# Mutating a minibinder against a Kangiella glyoxalase-family protein

The target is a glyoxalase/bleomycin resistance protein/dioxygenase from Kangiella.

Target sequence: MSDNNNQPKAPIAHLVCSPCNEAIEFYKKAFNAEEIQKIPSPDGKKVMHACLKLDGGFIFLVDDFPEFNPDGKSLSPQSLGGSCVTIHRQVEDCDVAFKKAIDAGAKARMEPEDTFWGDRYGALIDPFGHHWSIAHHIRDVSEDEIDKFMKNEFTEKC

Starting binder sequence: SKYEEVQLNYDAAMDTWFGGLLRYLKANGIKLDDANESDDPTVQENLAEIKHIEDFFEKEFKKLQ

The two are predicted to dock like this:
């Protein structure tokens, strides 16, 4: 990791994944993630911390350890019945990246489509219940063009 | 650098696991100074896991020397 005094440091998402060893292998296959660090539990069955490099940044992973929470609750998407965060990936080719994730086991929530704001965009849920969006830029869209689109959509439908 | 990557991961792992211990101690009315002598099995397991993390990173930092 390079420390650049003139740049703010990006947030790092910390995902609870169960089983985390399987999640690591999924993200390597689906997103070309690179395993930077992995700390197995002493018995080797869980992951206490992992760091993957992804798209020039990092994500952290941890297994589900509800026994160490005061209320005994797990924070994995399976235990919560969903996830409220979507992690966005800006990529070179949305269709290629999206297909790679699907082939690795993700499920489409929205197939890639051209959007009125100038991106090609798709959304998916991974096998561990985390939500991802994938996009690439296809054209610049001016504020005037967006305003005209939004005005047309709402005015005509009223 | 490689050193900065190891340091980032050490800090993140310690923040997670030591932070978890601190939240547990507070929720159960146990002072940090009393944690080592606590008979709460969760506290003792947490301390062992923190020790495991510290031992892991001691080795990682030595690889950079």
């Amino acid at each position: 990791m390079s420390d650049n005094n003139n740049q703010p440091k990006a947030p790092i998402a910390h995902l609870v994944c169960s089983p985390c060893n399987e999640a690591i292998e999924f993200y390597k296959k689906a997103f070309n993630a690179e395993e930077i660090q992995k700390i197995p539990s002493p018995d080797g069955k869980k992951v206490m911390h992992a760091c993957l490099k992804l798209d020039g940044g990092f994500i952290f992973l941890v297994d589900d350890f509800p026994e160490f929470n005061p209320d005994g609750k797990s924070l994995s998407p399976q235990s919560l019945g969903g996830s409220c965060v979507t992690i966005h990936r800006q990529v070179e080719d949305c269709d290629v990246a999206f297909k790679k994730a699907i082939d690795a086991g993700a499920k489409a929530r929205m197939e890639p489509e051209d959007t009125f704001w100038g991106d090609r965009y798709g959304a998916l849920i991974d096998p561990f219940g985390h939500h991802w969006s994938i996009a690439h830029h296809i054209r610049d869209v001016s504020e005037d063009e967006i305003d005209k689109f939004m005005k047309n959509e709402f005015t005509e439908k009223c | 650098s490689k050193y900065e990557e190891v340091q980032l991961n050490y800090d993140a792992a310690m923040d997670t696991w030591f932070g978890g211990l601190l939240r547990y101690l507070k929720a159960n009315g146990i002072k940090l100074d009393d944690a080592n002598e606590s008979d709460d099995p969760t506290v003792q397991e947490n301390l062992a896991e923190i020790k495991h993390i510290e031992d892991f990173f001691e080795k990682e930092f030595k690889k950079l020397q």

Nothing here has been measured at the bench: every structure and every effect on binding is a model's prediction.

## Round 1: E5R

Glu5, in the binder's first helix, rests against the target's Ile36 and Phe58. Is the interaction likely to be reinforced by E5R?

Prediction: No, likely undermined. Arg5 keeps Ile36 but leaves Phe58, and its positive charge sits near the target's Lys53. Repulsion between these like charges is a plausible cause. The starting design remains the incumbent, the best design so far.

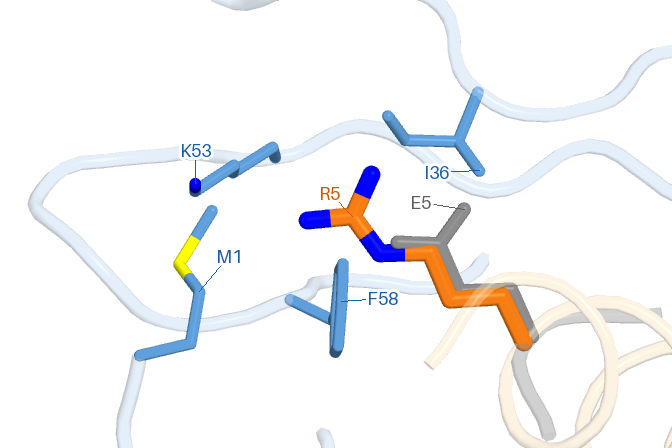
E5R near the target's Ile36, Lys53 and Phe58, with the old side chain gray, the new one orange and target residues blue. Dashes in these pictures mark polar contacts in a single prediction; the text counts only contacts that most of the models share.

## Round 2: L8M

Leu8, also in helix 1, lies in a hydrophobic patch formed by the target's Ile12, Phe58 and Phe60. Would you estimate that L8M improves, impairs or maintains binding?

Prediction: Likely maintains. Met8 loses Ile12 but still meets both phenylalanines, so a flexible nonpolar chain seems an adequate substitute for a branched one. The incumbent keeps Leu8.

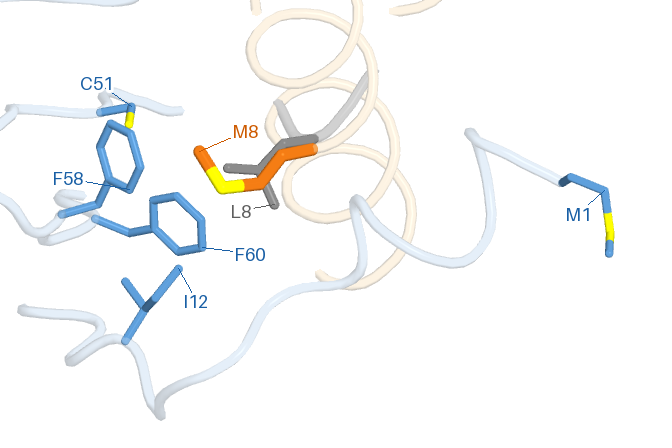
L8M with the target's Ile12, Phe58 and Phe60.

## Round 3: E5D and E45S

Binder Glu5 touches the target's Ile36 and Phe58, while Glu45, in helix 3, touches the target's Phe68. What does shortening both, with E5D and E45S, do to the strength of the complex?

Prediction: Nothing notable. Ser45 still reaches Phe68, and Asp5 retains only Ile36. Asp5 gives up Phe58 just as Arg5 did, but stays negative, which supports charge as the explanation for round 1. Neither mutation is kept.

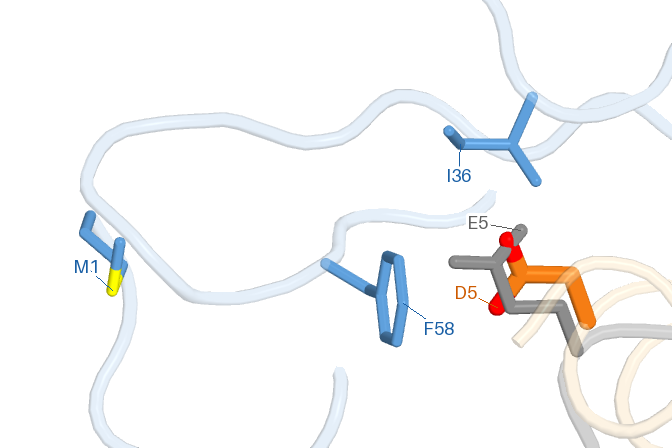
E5D with the target's Ile36 and Phe58.

## Round 4: V6A and N46F

Val6 in helix 1 only grazes the target's Gln37, and Asn46 in helix 3 lies against the target's Phe68. Do V6A and N46F make the binder stickier?

Prediction: Yes, stickier. Ala6 has no lasting contact with the target, while Phe46 meets Phe68. An aromatic ring plausibly suits that nonpolar neighbor better than a polar amide does, though the mutations arrive together and neither can take sole credit. Both enter the new incumbent.

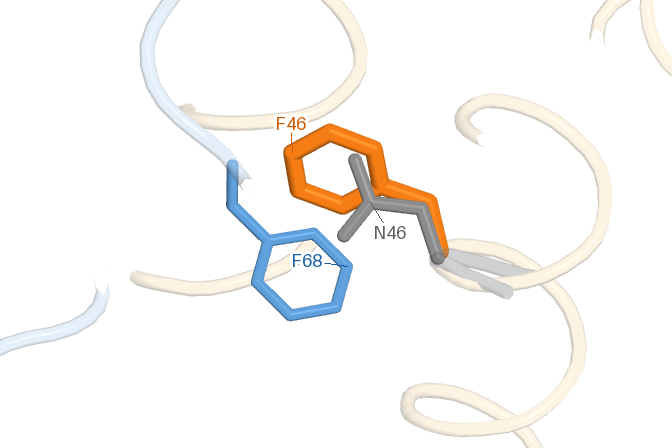
N46F beside the target's Phe68.

## Round 5: E45L and F46L

The binder's Glu45 and Phe46 both touch Phe68, on a helix of the target. Would a variant with E45L and F46L outcompete the incumbent?

Prediction: Plausibly not; they look evenly matched. Both leucines contact the target's Glu67 instead of Phe68, and binder Glu49 loses touch with the target's Pro42. This edge of the interface appears to tolerate some rearrangement. The incumbent stands.

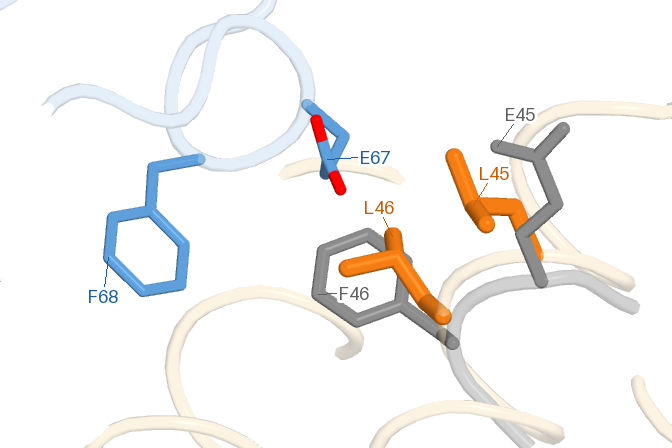
E45L and F46L with the target's Glu67 and Phe68.

## Round 6: F46I

Binder Phe46 sets its ring against the target's Phe68. Is the interaction likely to be reinforced by F46I alone?

Prediction: No, likely left as is. Ile46 preserves the Phe68 contact. Together with the leucine variant, this suggests that a nonpolar side chain serves here whether or not it is aromatic. Phe46 stays.

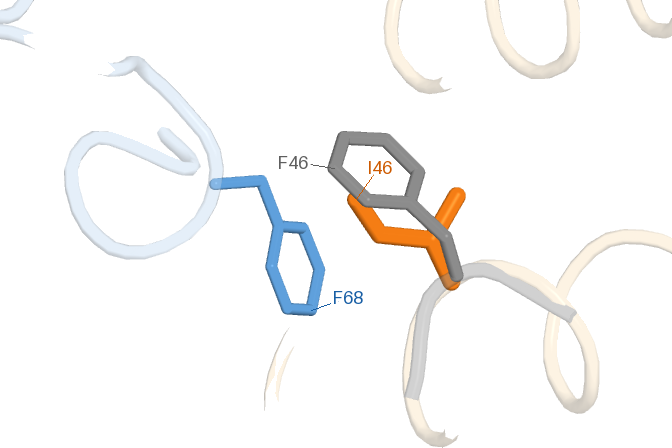
F46I next to the target's Phe68.

## Round 7: E49W

Glu49, in the binder's helix 3, sits among the target's Pro42, Met48 and Phe68. Should we expect E49W to improve, impair or maintain binding?

Prediction: Likely improves. Trp49 keeps those neighbors and adds the target's Ser41 and Phe65, although binder His52 loses contact with Met48. The broad indole probably fills a mostly nonpolar recess where a carboxylate is poorly suited. E49W joins V6A and N46F in the incumbent.

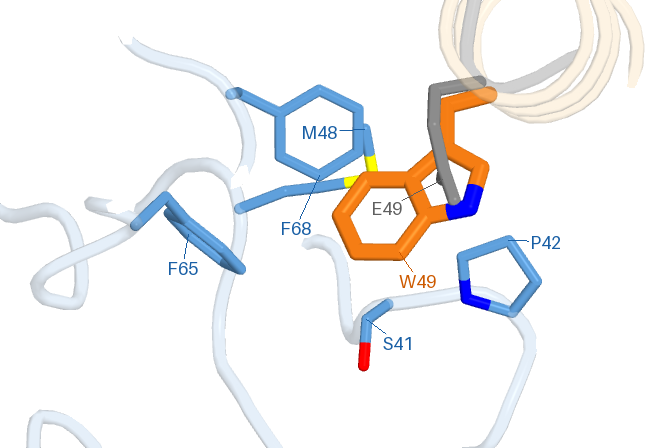
E49W among the target's Ser41, Pro42, Met48, Phe65 and Phe68.

## Round 8: N9Y

Asn9 in helix 1 lies against the target's strand residues Gln37, His49 and Cys51, and hydrogen-bonds to His49. What does N9Y do to the strength of the complex?

Prediction: Weakens it greatly. Tyr9 touches Ile36, Gln37 and Cys51, but the hydrogen bond is gone. Binder Leu8 also leaves Phe58 and Phe60, and Glu5 leaves Ile36, while Thr16 gains the target's His14 and His49. The bulky ring seems to shift the helix out of its seat. Asn9 is retained.

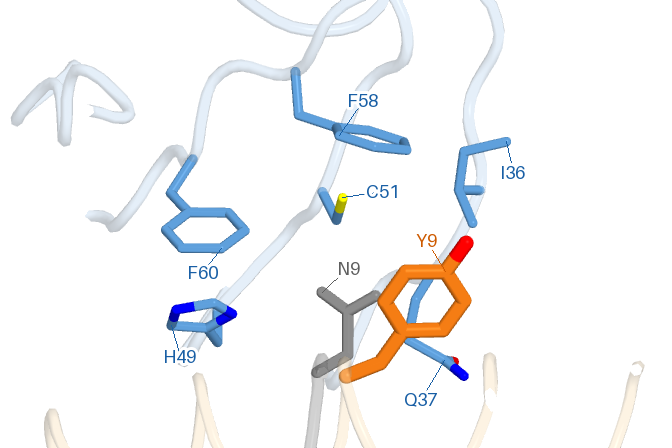
N9Y with the target's Ile36, Gln37, His49 and Cys51.

## Round 9: W17A and F57T

Trp17 in helix 1 hydrogen-bonds to the backbone of the target's Met48 and nestles against Met48, Phe65 and Phe68. Phe57 in helix 3 covers the target's Gln37 and Ile39. Do W17A and F57T make the binder stickier?

Prediction: No, far less sticky. The model cannot place this variant on the target with confidence, so there are no new contacts to interpret. Removing two large aromatics probably strips away essential packing, but this round cannot apportion the damage. Both mutations are discarded.

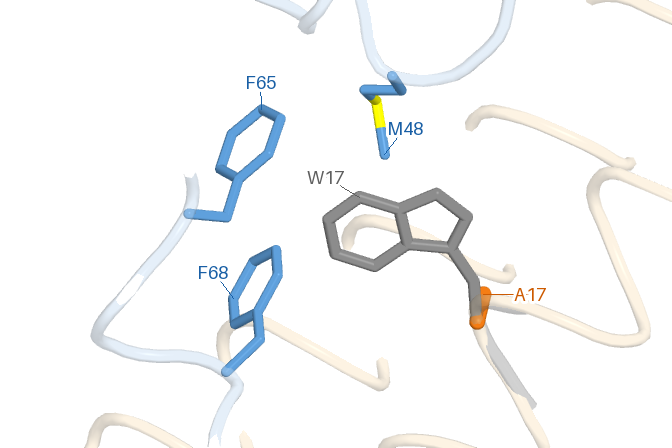
W17A with the target's Met48, Phe65 and Phe68.

## Round 10: F56L

Binder Phe56 shares the target's Gln37 and Ile39 with its neighbor Phe57. Would the F56L variant outcompete the incumbent?

Prediction: Plausibly not; the two look level. Leu56 merely brushes Ile39, while binder Thr42 picks up the target's Phe68. The ring at 56 appears dispensable, perhaps because Phe57 still covers the same strand. The incumbent is unchanged.

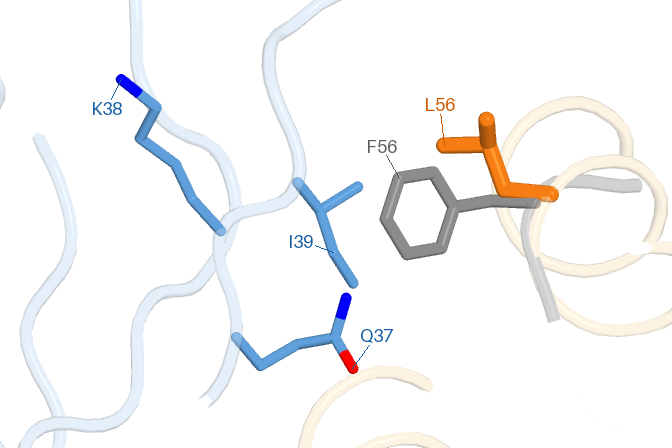
F56L near the target's Gln37, Lys38 and Ile39.

## Round 11: Y24H and W49F

Tyr24 in helix 1 touches Pro70 in a target loop, and binder Trp49 contacts the target's Ser41, Pro42, Met48, Phe65 and Phe68. Is the interaction likely to be reinforced by Y24H and W49F?

Prediction: No, likely much the same. Phe49 reaches all the same partners, suggesting that a smaller aromatic ring is enough. His24 makes no consistent target contact and binder Ala27 also leaves Pro70, so that loop contact looks peripheral. Neither mutation carries forward.

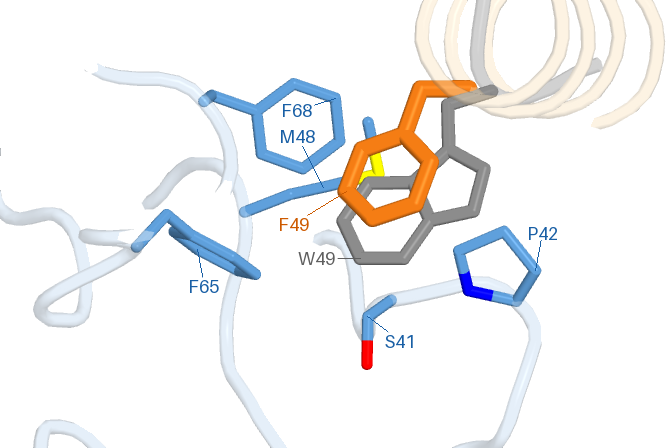
W49F among the target's Ser41, Pro42, Met48, Phe65 and Phe68.

## Round 12: E45Q and F57Q

Binder Glu45 touches the target's Phe68, and Phe57 lies over its Gln37 and Ile39. Would you estimate that E45Q and F57Q improve, impair or maintain binding?

Prediction: They likely impair it. Gln45 keeps Phe68, but Gln57 loses Ile39 and hardly reaches Gln37. New contacts from binder Thr42 to Phe68 and Phe56 to the target's Pro40 do not compensate. Since position 45 has tolerated other changes, the lost ring is the likelier cause, though it is not isolated here. The incumbent holds.

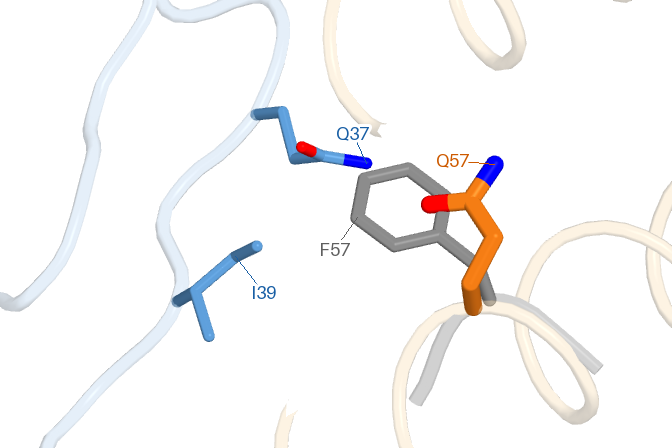
F57Q with the target's Gln37 and Ile39.

## Round 13: A6H and N9V

Binder Ala6 scarcely meets the target's Gln37, while Asn9 touches Gln37 and Cys51 and hydrogen-bonds to His49. What do A6H and N9V do to the strength of the complex?

Prediction: They weaken it. His6 hydrogen-bonds to Gln37, and binder Glu5 gains a salt bridge to the target's Lys53. Binder Thr16 and Ile53 also pick up His14 and Ile39, respectively. Yet Val9, while keeping Gln37 and Cys51, loses His49. Both replacements for Asn9 forfeit that hydrogen bond, making it a reasonable suspect, although His6 could contribute. Neither mutation is adopted.

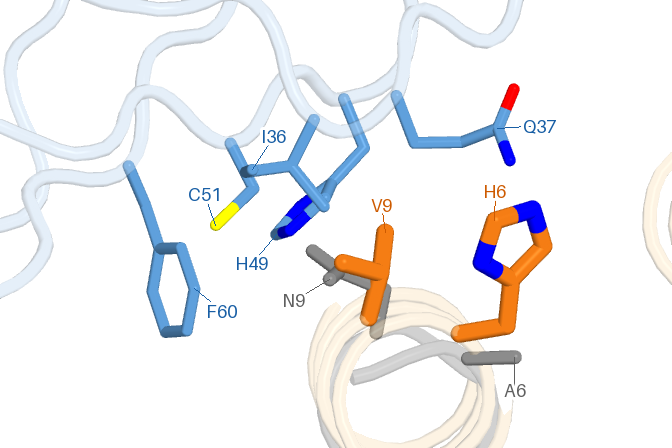
N9V and A6H near the target's Gln37, His49 and Cys51.

## Round 14: W49V

Binder Trp49 spans from the target's Ser41 and Pro42 to its Met48, Phe65 and Phe68. Does W49V make the binder stickier?

Prediction: No, less sticky. Val49 reaches only Met48 and Phe68, and binder Ile53 loses Met48. Given that phenylalanine is tolerated, nonpolar character alone seems insufficient: the side chain probably must also be large enough to span the recess. Trp49 stays.

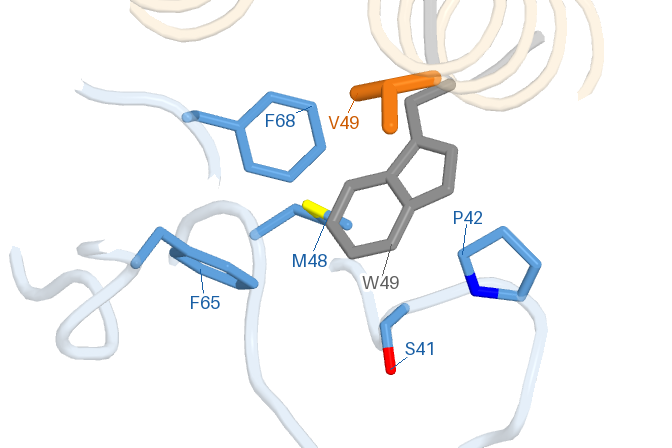
W49V with the target's Ser41, Pro42, Met48, Phe65 and Phe68.

## Round 15: E60Q

Glu60, late in the binder's helix 3, makes only glancing contact with the target's Gln37. Would the E60Q variant outcompete the incumbent?

Prediction: Plausibly not; they look evenly matched. Gln60 forms a hydrogen bond to Gln37, but at the rim of an interface such a bond may do little more than replace one with water. The incumbent keeps Glu60.

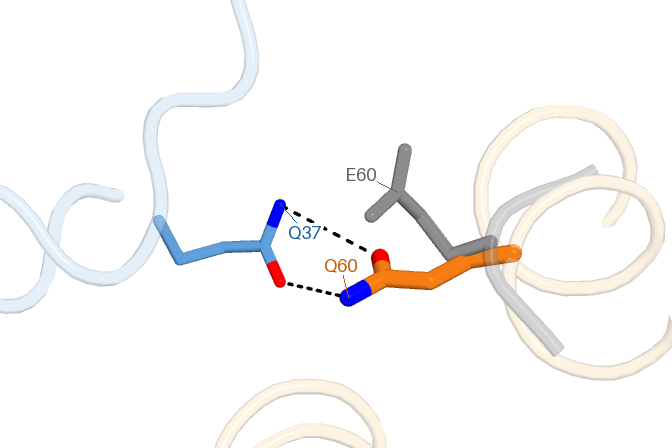
E60Q beside the target's Gln37.

## Round 16: W17L

Binder Trp17 fits against the target's Met48, Phe65 and Phe68 and donates a hydrogen bond to the Met48 backbone. Is the interaction likely to be reinforced by W17L?

Prediction: No, likely severely undermined. Leu17 touches Met48 and Phe68 but loses Phe65 and the hydrogen bond. Elsewhere, binder Tyr24 leaves Pro70 and Glu45 comes near the like-charged target Glu67, while His52 gains Met48 and Ile53 gains Ile39. This single mutation shows that the model depends on Trp17, probably for both its broad ring and its NH donor. Trp17 is retained.

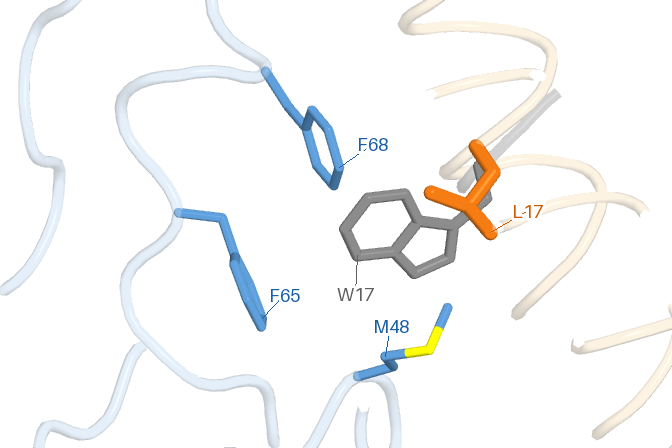
W17L with the target's Met48, Phe65 and Phe68.

## Round 17: F57W

Binder Phe57 rests on the target's Gln37 and Ile39. Should we expect F57W to improve, impair or maintain binding?

Prediction: Likely impairs. Trp57 has no stable contact with the target, though binder His52 gains the target's Ser41. The larger ring may not fit where phenylalanine does. As with glutamine, losing this position's hold on the strand accompanies a poorer result. Phe57 stays.

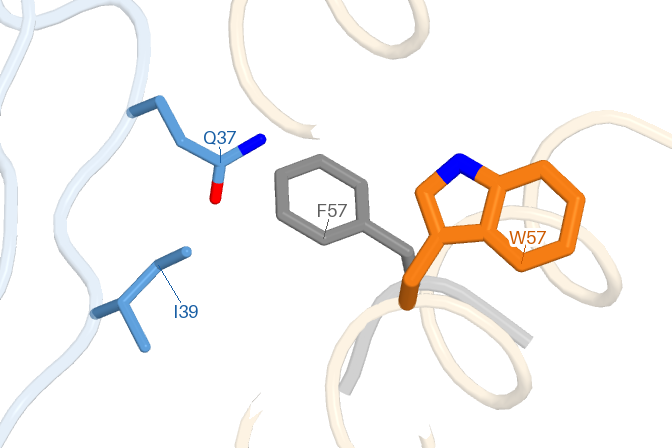
F57W near the target's Gln37 and Ile39.

## The resulting design

The best design overall is the incumbent from round 7, carrying V6A, N46F and E49W. It is predicted to bind far better than the starting design, with a confidently modelled interface.

Final binder sequence: SKYEEAQLNYDAAMDTWFGGLLRYLKANGIKLDDANESDDPTVQEFLAWIKHIEDFFEKEFKKLQ

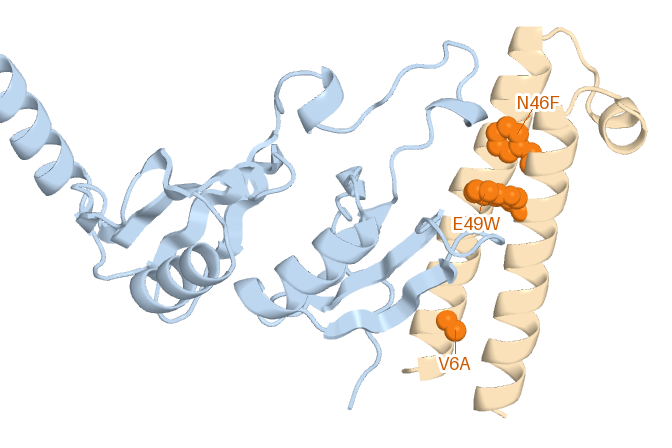
The whole final complex, with the target pale blue, the binder pale orange and side chains that differ from the start as orange spheres.

## What this target wants from a binder

The predictions favor large aromatics against the target's Met48, Phe65 and Phe68. Binder position 17 is best left as tryptophan, which combines packing with a hydrogen bond to the Met48 backbone. Position 49 suits tryptophan or phenylalanine, either of which also reaches the target's Ser41 and Pro42. Beside Phe68, position 46 accepts phenylalanine, isoleucine or leucine.

Along the target's strands, the predictions favor a close fit: asparagine at binder position 9 to hydrogen-bond with His49, phenylalanine at 57 over Gln37 and Ile39, and leucine or methionine at 8 against Phe58 and Phe60. Binder positions 24, 45, 56 and 60 appear more forgiving.

The modelled results argue against a positive charge at binder position 5 near the target's Lys53, smaller aliphatic side chains at 17 or 49, and extra bulk at 9 or 57. An added hydrogen bond to the target's Gln37 brings no predicted gain in either variant that makes one.